User: A loop phenylalanine stands out at this site on a Paracoccaceae tyrosine-protein phosphatase.

The target: MTQADGTLRPLPLPENVPGRIWLTAMPGRFEKLAVFLGSAENVGATDIVCLVTDEDIKAMSPEYAQARLSDALSLTRRDHPIPDRELPQDEAEFQGLIMEICAGLHEGRRMIVHCAAGIGRTGLLAQQILMALGLEPSQAHLDVREAGSGPENAAQKDFCKKPFVQFRP

The starting minibinder: SLLRALEDAFADLFRRGEVTPEAIDELIRRFEAEMEAEAGGLDPEELDDLGEQLKLRRKPFHRVLEALQ

In silico complex, binder last:
Amino acid sequence: MTQADGTLRPLPLPENVPGRIWLTAMPGRFEKLAVFLGSAENVGATDIVCLVTDEDIKAMSPEYAQARLSDALSLTRRDHPIPDRELPQDEAEFQGLIMEICAGLHEGRRMIVHCAAGIGRTGLLAQQILMALGLEPSQAHLDVREAGSGPENAAQKDFCKKPFVQFRP
Amino acid sequence: SLLRALEDAFADLFRRGEVTPEAIDELIRRFEAEMEAEAGGLDPEELDDLGEQLKLRRKPFHRVLEALQ
Repeated sequence: MTQADGTLRPLPLPENVPGRIWLTAMPGRFEKLAVFLGSAENVGATDIVCLVTDEDIKAMSPEYAQARLSDALSLTRRDHPIPDRELPQDEAEFQGLIMEICAGLHEGRRMIVHCAAGIGRTGLLAQQILMALGLEPSQAHLDVREAGSGPENAAQKDFCKKPFVQFRP
Repeated sequence: SLLRALEDAFADLFRRGEVTPEAIDELIRRFEAEMEAEAGGLDPEELDDLGEQLKLRRKPFHRVLEALQ
């Protein structure tokens, strides 16, 4: 193996942001949950951002669903479910999540972001975080694609073209 | 959807301990063929998007392979 962090894919952040982000698929879906938890510990993760509905979690990774019910993850949870291949349904709440993540990153938090496959919804949020941190939209898109994620359809691509609010530390 | 079916099939490969470079390639080729068989039911933009998304699964799937050693 050439990667110490298992399936976690790092997302580069601006130089003056002390926190870290990793992108991945749903814990337990393409790896054993214990392997995910070990990887999270190895990278010093403090937070987990989940973009998947409870229905899909139960269907795709029962062990992860159980760990969430029993509060067994030892990570600060930030949940914002988005139906598969769709858009955030409450834009104000989604913007609030982005601002909370940016604030946490500026405080040095180390966050794992996932959806079902770690590509579409994960990429949507990742692009928004980078733009909120000051990257130009085209650069944010390129950096997220290099990390292996990105919008999955025209609606998600168009969402990423909307005016956005920058985070002020 | 075709993307969900691809991901589920990959999850099955993982569960069987059968994730190899060849298995990933075969799986993606199989779903590309299914996309082409259904091409008449999609408009050109939908077809282009789907093809792009199938290819985008390669990198995350190979990351899983790398984690397995």

How do they meet?

Advisor: Binder helix 1 rests against that residue, target Phe30, and its neighbor Arg29, while helix 3 runs past target Ile119, Arg145 and Glu152. All structures and binding outcomes here are computed predictions, not measurements.

User: Binder Arg63, in helix 3, hydrogen-bonds to the backbone of target Gly6 and Leu8 and touches Thr7 and Arg9. Weaker or stronger with R63E?

Advisor: Weaker, in the prediction. Glu63 forms a salt bridge with target Arg9, but the backbone bonds go, as does the bridge from binder Lys59 to target Glu146. The new charge pair apparently cannot make up for the combined losses. The start remains the current lead.

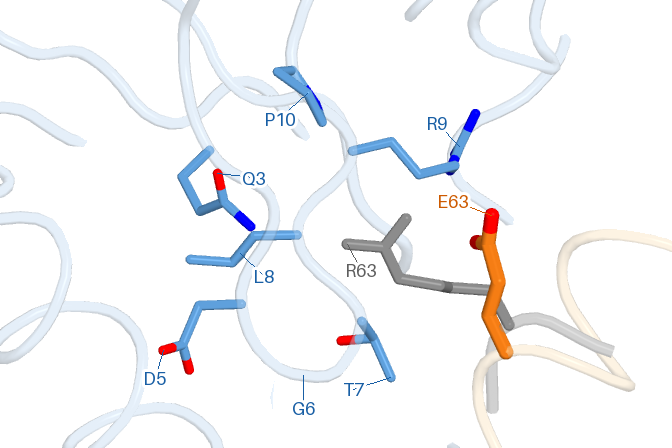
R63E, with the old side chain gray, the new one orange, and target residues including Gly6, Leu8 and Arg9 blue. Throughout, dashed lines are the polar contacts of just the one model drawn; the text counts only contacts that most of the models share.

User: Binder Pro60, in helix 3, leans on target Ile119. Imagine a mutant differing only by P60N. How does its affinity compare?

Advisor: Predicted affinity is much higher. Asn60 hydrogen-bonds to the backbone of target Gly148, and binder Val64 and Ala67 reach target Thr7. The new bond probably helps, and removing proline may also relax the helix. The gain comes even though binder Lys59 releases target Glu146 and binder Arg63 loses its Gly6 bond, so those links look dispensable. This mutant becomes the current lead.

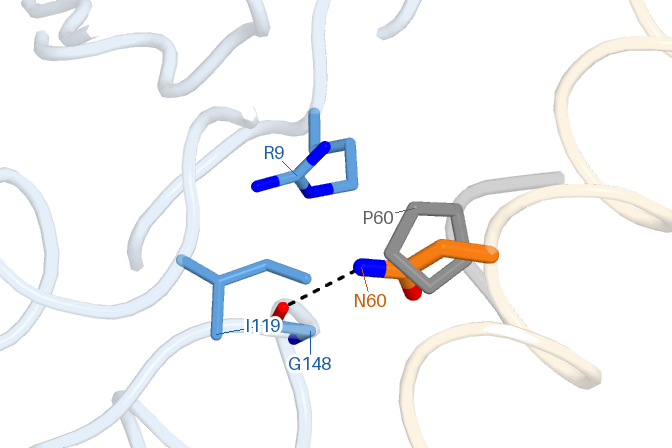
P60N beside target Arg9, Ile119 and Gly148.

User: Binder Lys55, in helix 3, has no lasting target contact. Is binding lower or higher after K55R?

Advisor: Neither, as modelled. Arg55 also finds no partner, which may explain why the swap matters little, although binder Leu56 now touches target Arg145. Lys55 stays.

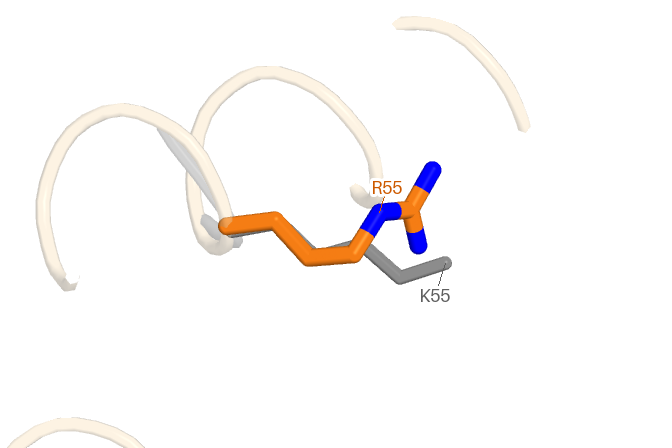
K55R, with no target residue close enough to draw.

User: In the binder, Leu3 grazes target Arg85 and Glu152; Glu7 pairs with Arg29, touches Ala117 and lies near Glu152; Phe14 meets Phe30 and Glu31; and Glu52 pairs with Arg145. Will L3M/E7Y/F14Y/E52Q let it engage more strongly?

Advisor: No, far less strongly by prediction, so none is kept. Tyr7 lies against target Phe30, Ala117 and Ile119, Tyr14 adds Arg29 contact and a bond to the Glu31 backbone, and Met3 grazes Glu152. Both salt bridges disappear, as does the bond from binder Gln53 to target Pro151. Those losses may outweigh the added packing, but no single substitution can be blamed.

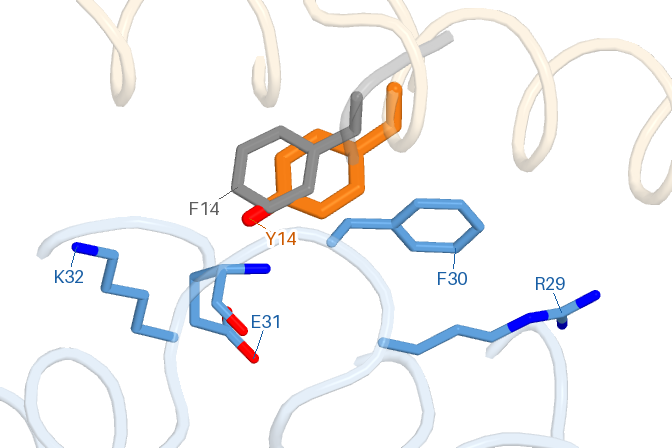
F14Y beside target Arg29, Phe30 and Glu31.

User: Binder Gln53, in helix 3, bonds to the backbone of target Pro151 and touches Glu152. Does Q53R push affinity up or down?

Advisor: Down, the prediction says. Arg53 bonds to the backbone of target Glu152 instead and comes near target Arg85. Repulsion and the lost Pro151 bond are plausible costs. Gln53 stays.

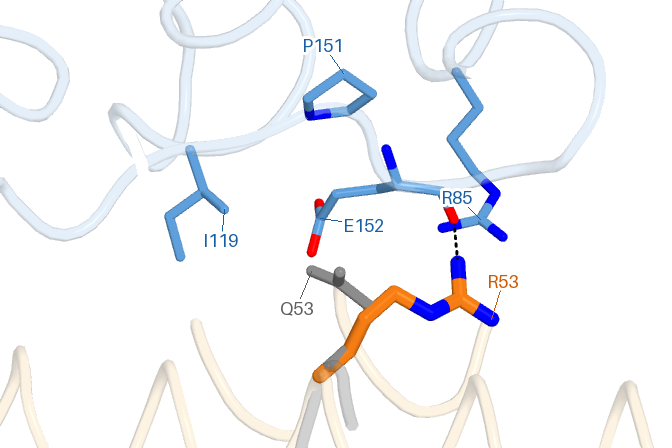
Q53R among target Arg85, Ile119, Pro151 and Glu152.

User: Binder Glu45, early in helix 3, just brushes target Ala154. Does E45Q leave affinity intact?

Advisor: Yes, computed affinity is intact. Gln45 makes no steady contact, while binder Asn60 settles against target Gly148. This peripheral charge seems unimportant, and the current lead stands.

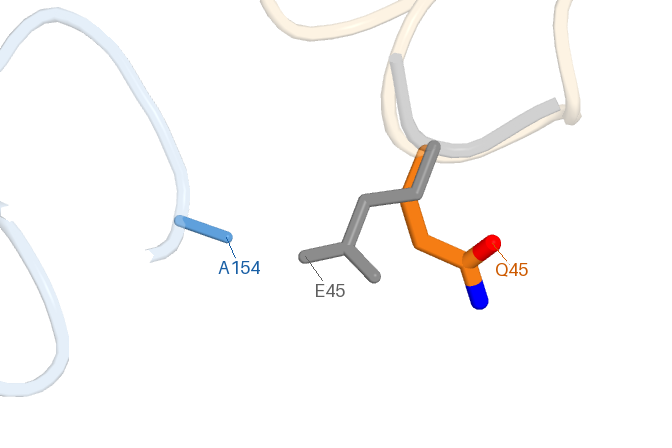
E45Q near target Ala154.

User: Binder Leu68, at the end of helix 3, touches target Thr7 and Glu31. Weaker or stronger with L68F?

Advisor: Neither, by prediction. Phe68 keeps both contacts and reaches target Val35, but extra bulk at this edge seems to add little. Leu68 stays.

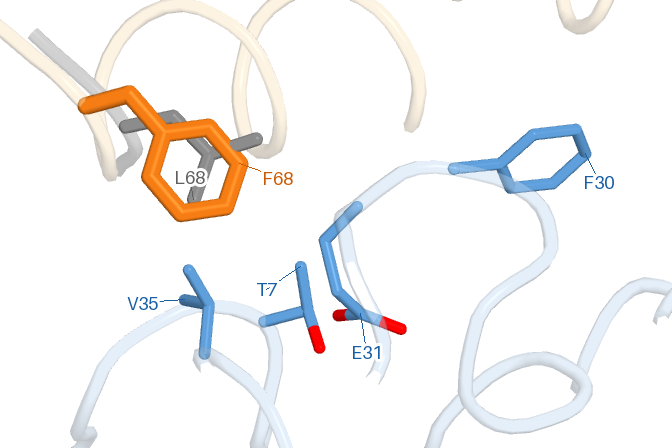
L68F beside target Thr7, Glu31 and Val35.

User: Binder Arg4, in helix 1, pairs with target Asp56, rests on Met60 and sits near the like-charged Arg29. How would a mutant with only R4K compare?

Advisor: Its expected affinity is comparable. Lys4 only skims target Arg29 and Met60, so lost attraction and eased repulsion may cancel. Arg4 stays.

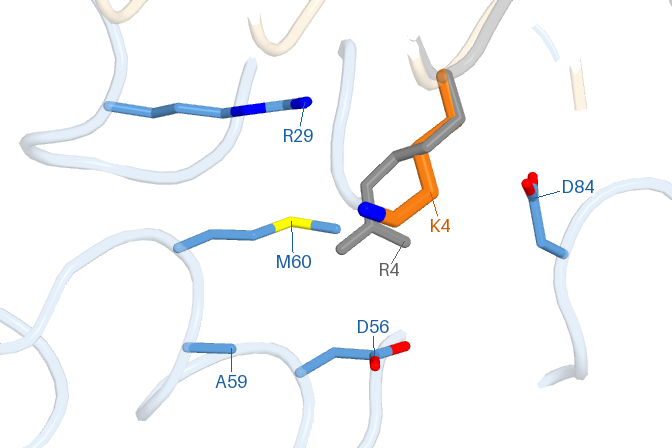
R4K near target Arg29, Asp56, Met60 and Asp84.

User: Binder Glu7, in helix 1, bridges to target Arg29 and touches Ala117, close to Glu152. Is binding lower or higher after E7N?

Advisor: Lower, as modelled. Asn7 has only glancing contact with target Arg29, Phe30 and Ala117. Binder Arg4 also leaves target Met60, and binder Leu56 leaves Ile119. Losing the negative charge beside Arg29 may contribute. The current lead is unchanged.

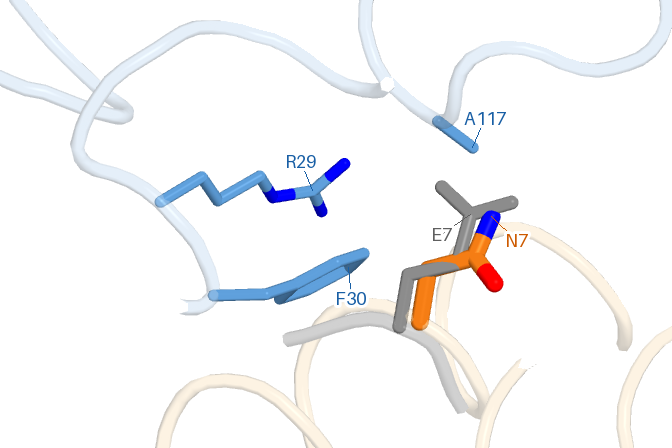
E7N beside target Arg29, Phe30 and Ala117.

User: Besides that Glu7 bridge, binder Phe10 touches target Phe30, binder Val64 touches Thr7, and binder Arg15 has no steady partner. Will E7D/F10Y/R15E/V64I make it engage more strongly?

Advisor: Yes, more strongly in the prediction, and all four substitutions enter the current lead. Ile64 spans target Thr7 and Phe30, Tyr10 stays on Phe30, and Glu15 remains free. Asp7 keeps the charge but loses the salt bridge, so that bridge is not essential. Fuller packing around Phe30 could explain the gain, though no substitution is tested alone.

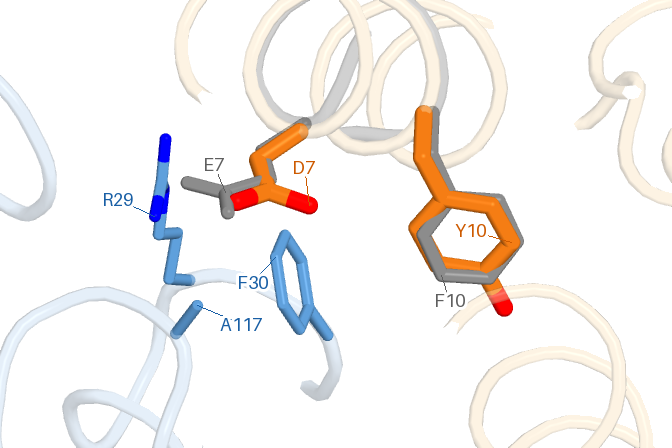
E7D/F10Y beside target Arg29, Phe30 and Ala117.

User: Binder Asp7 skims target Arg29, Phe30 and Ala117. In helix 3, Glu52 pairs with target Arg145, Asn60 bonds to Gly148, and Ala67 touches Gly6. Does D7P/E52A/N60S/A67L move affinity up or down?

Advisor: Sharply down, by prediction, and the current lead stands. The mutant has no reliable placement, so its contacts cannot be read. Proline may disrupt helix 1 while two polar anchors are replaced.

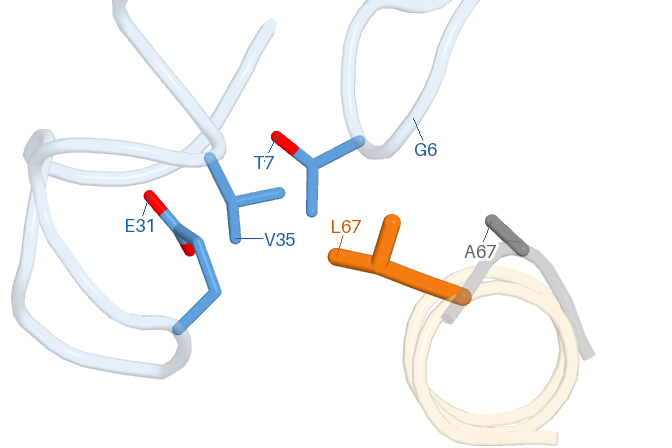
A67L near target Gly6, Thr7, Glu31 and Val35.

User: Binder Thr20 sits in a loop without steady target contact. Does T20S preserve affinity?

Advisor: Yes, modelled affinity holds. Ser20 likewise has no partner and keeps a hydroxyl, so little seems to change. Thr20 stays.

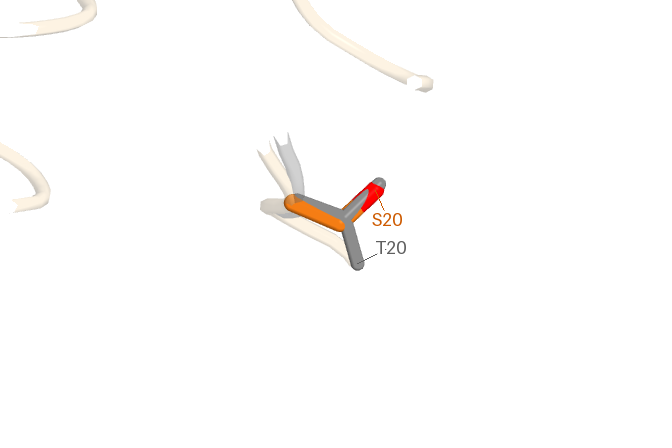
T20S, with no target residue in drawing range.

User: The binder's own Arg29, in helix 2, makes no lasting target contact. Weaker or stronger with R29E?

Advisor: Neither, as computed. Glu29 also stays clear of the target, probably too distant for the charge reversal to matter. It is not carried forward.

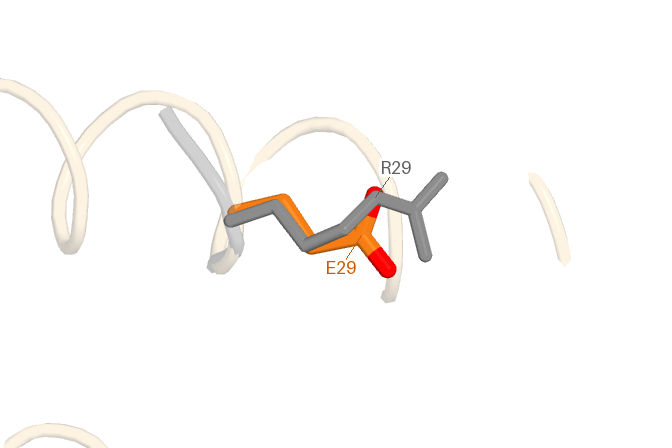
Binder R29E, with no target residue near enough to show.

User: Binder Asp7 skims target Arg29, Phe30 and Ala117, and binder Ala11 sits on Phe30. In helix 3, Glu52 pairs with target Arg145, and Leu68 touches Thr7 and Glu31. How would D7A/A11T/E52R/L68F compare?

Advisor: Predicted affinity is far lower, with no trustworthy bound arrangement, so none is kept. Arg52 might repel target Arg145, and branched Thr11 might crowd Phe30. L68F alone is neutral in an earlier design, which casts suspicion on the other three.

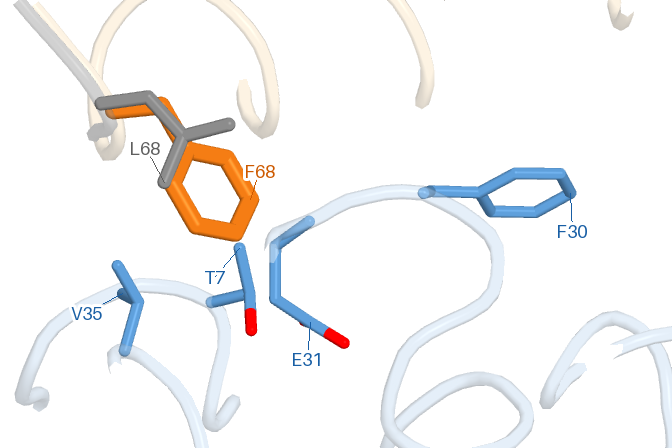
L68F, laid onto the earlier design's pose, near target Thr7, Phe30, Glu31 and Val35.

User: In helix 1, Leu3 brushes target Glu152, Asp7 skims the Arg29 region, Asp8 pairs with Arg29, and Phe14 covers Phe30 and Glu31. Is binding lower or higher after L3F/D7S/D8P/F14Y?

Advisor: Much lower, in the prediction, and the docking is too uncertain to describe. Pro8 removes an acidic partner for target Arg29 and could distort the helix, though its share cannot be separated from the rest. The current lead stands.

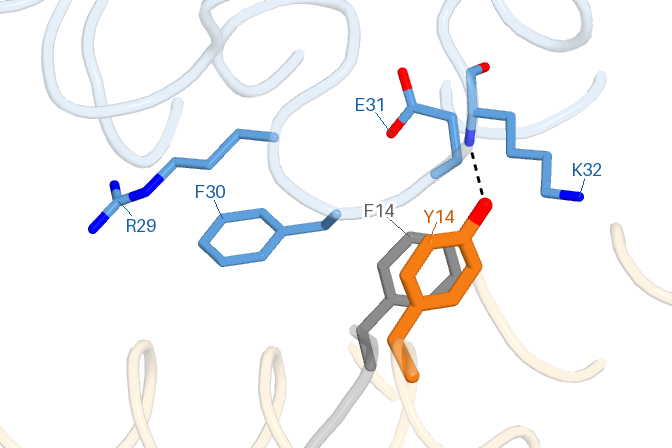
F14Y near target Arg29, Phe30, Glu31 and Lys32.

User: Binder Leu65, in helix 3, has no steady target partner. Will L65F strengthen engagement?

Advisor: No, expected binding is about the same. Phe65 finds no partner either, so the larger ring presumably adds nothing to the interface. Leu65 stays.

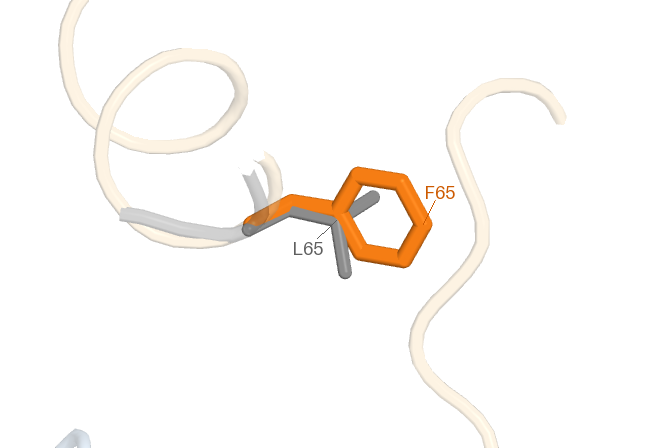
L65F, with no target residue close enough to appear.

User: Binder Tyr10, Phe14 and Phe61 all touch target Phe30, with Phe14 also on Glu31, while binder Leu6 has no steady contact. Does L6A/Y10F/F14V/F61Y push affinity up or down?

Advisor: Neither direction, the prediction suggests. Phe10 and Val14 still meet target Phe30, and binder Asp7 now rests against it. Val14 gives up Glu31, and Ala6 and Tyr61 make no steady contact. The patch seems to tolerate some reshaping while Phe30 stays covered. None is adopted.

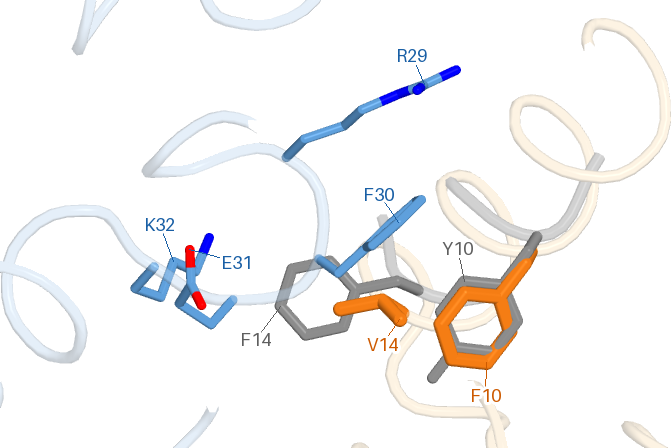
Y10F/F14V beside target Arg29, Phe30 and Glu31.

User: Binder Arg4 now pairs with target Asp84, near Met60 and Arg29. Binder Asp49 and Glu52 pair with target Lys157 and Arg145, respectively, and binder Ile64 touches Thr7 and Phe30. Does R4E/D49S/E52L/I64V leave affinity intact?

Advisor: No, predicted affinity drops, and the current lead stays. All three salt bridges vanish, Glu4 faces the like-charged target Asp84, and Val64 no longer reaches Phe30. Binder Leu68 also leaves target Thr7. Poorer charge matching and looser packing probably share the cost.

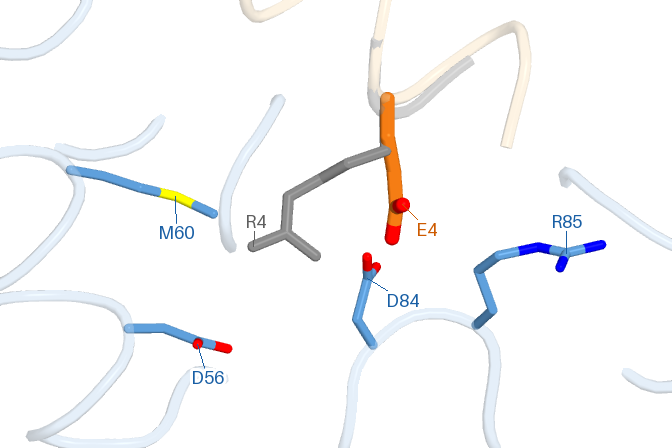
R4E near target Asp56, Met60, Asp84 and Arg85.

User: Which design comes out best, and what does this target want?

Advisor: The best carries E7D/F10Y/R15E/P60N/V64I and is predicted to bind far better than the start, with a confidently modelled interface.

Its sequence: SLLRALDDAYADLFERGEVTPEAIDELIRRFEAEMEAEAGGLDPEELDDLGEQLKLRRKNFHRILEALQ

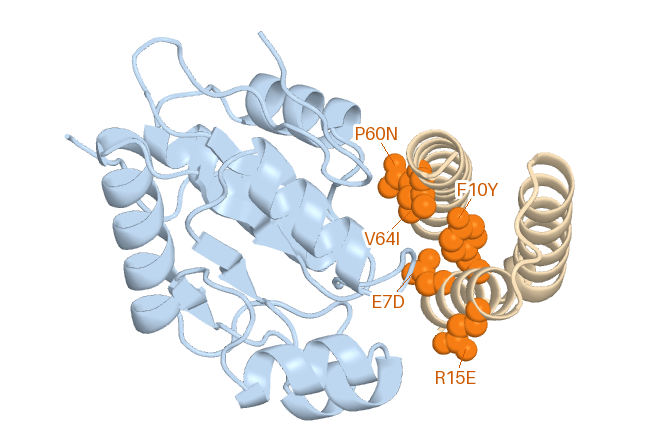
The final complex, with the target pale blue, the binder pale orange, and side chains that differ from the start as orange spheres.

The predictions favor neutral amides that bond to the target's backbone: binder Asn60 to Gly148, the one large gain from a single substitution, and binder Gln53 to Pro151. They also favor a largely nonpolar cover for target Phe30, here binder Tyr10, Ala11, Phe14, Phe61 and Ile64, with some latitude in size.

Around these, the favored design matches charges. Binder Asp8, Asp49 and Glu52 meet target Arg29, Lys157 and Arg145, respectively, though the evidence for each comes only from combined substitutions. Binder position 4 accepts arginine or lysine, position 7 fares best with an acid, and position 63 prefers arginine to glutamate.

Substitutions away from the interface offer little. The predictions argue against arginine at position 53 and, less directly, against proline in helix 1 or giving up several salt bridges at once, even in exchange for more aromatic packing.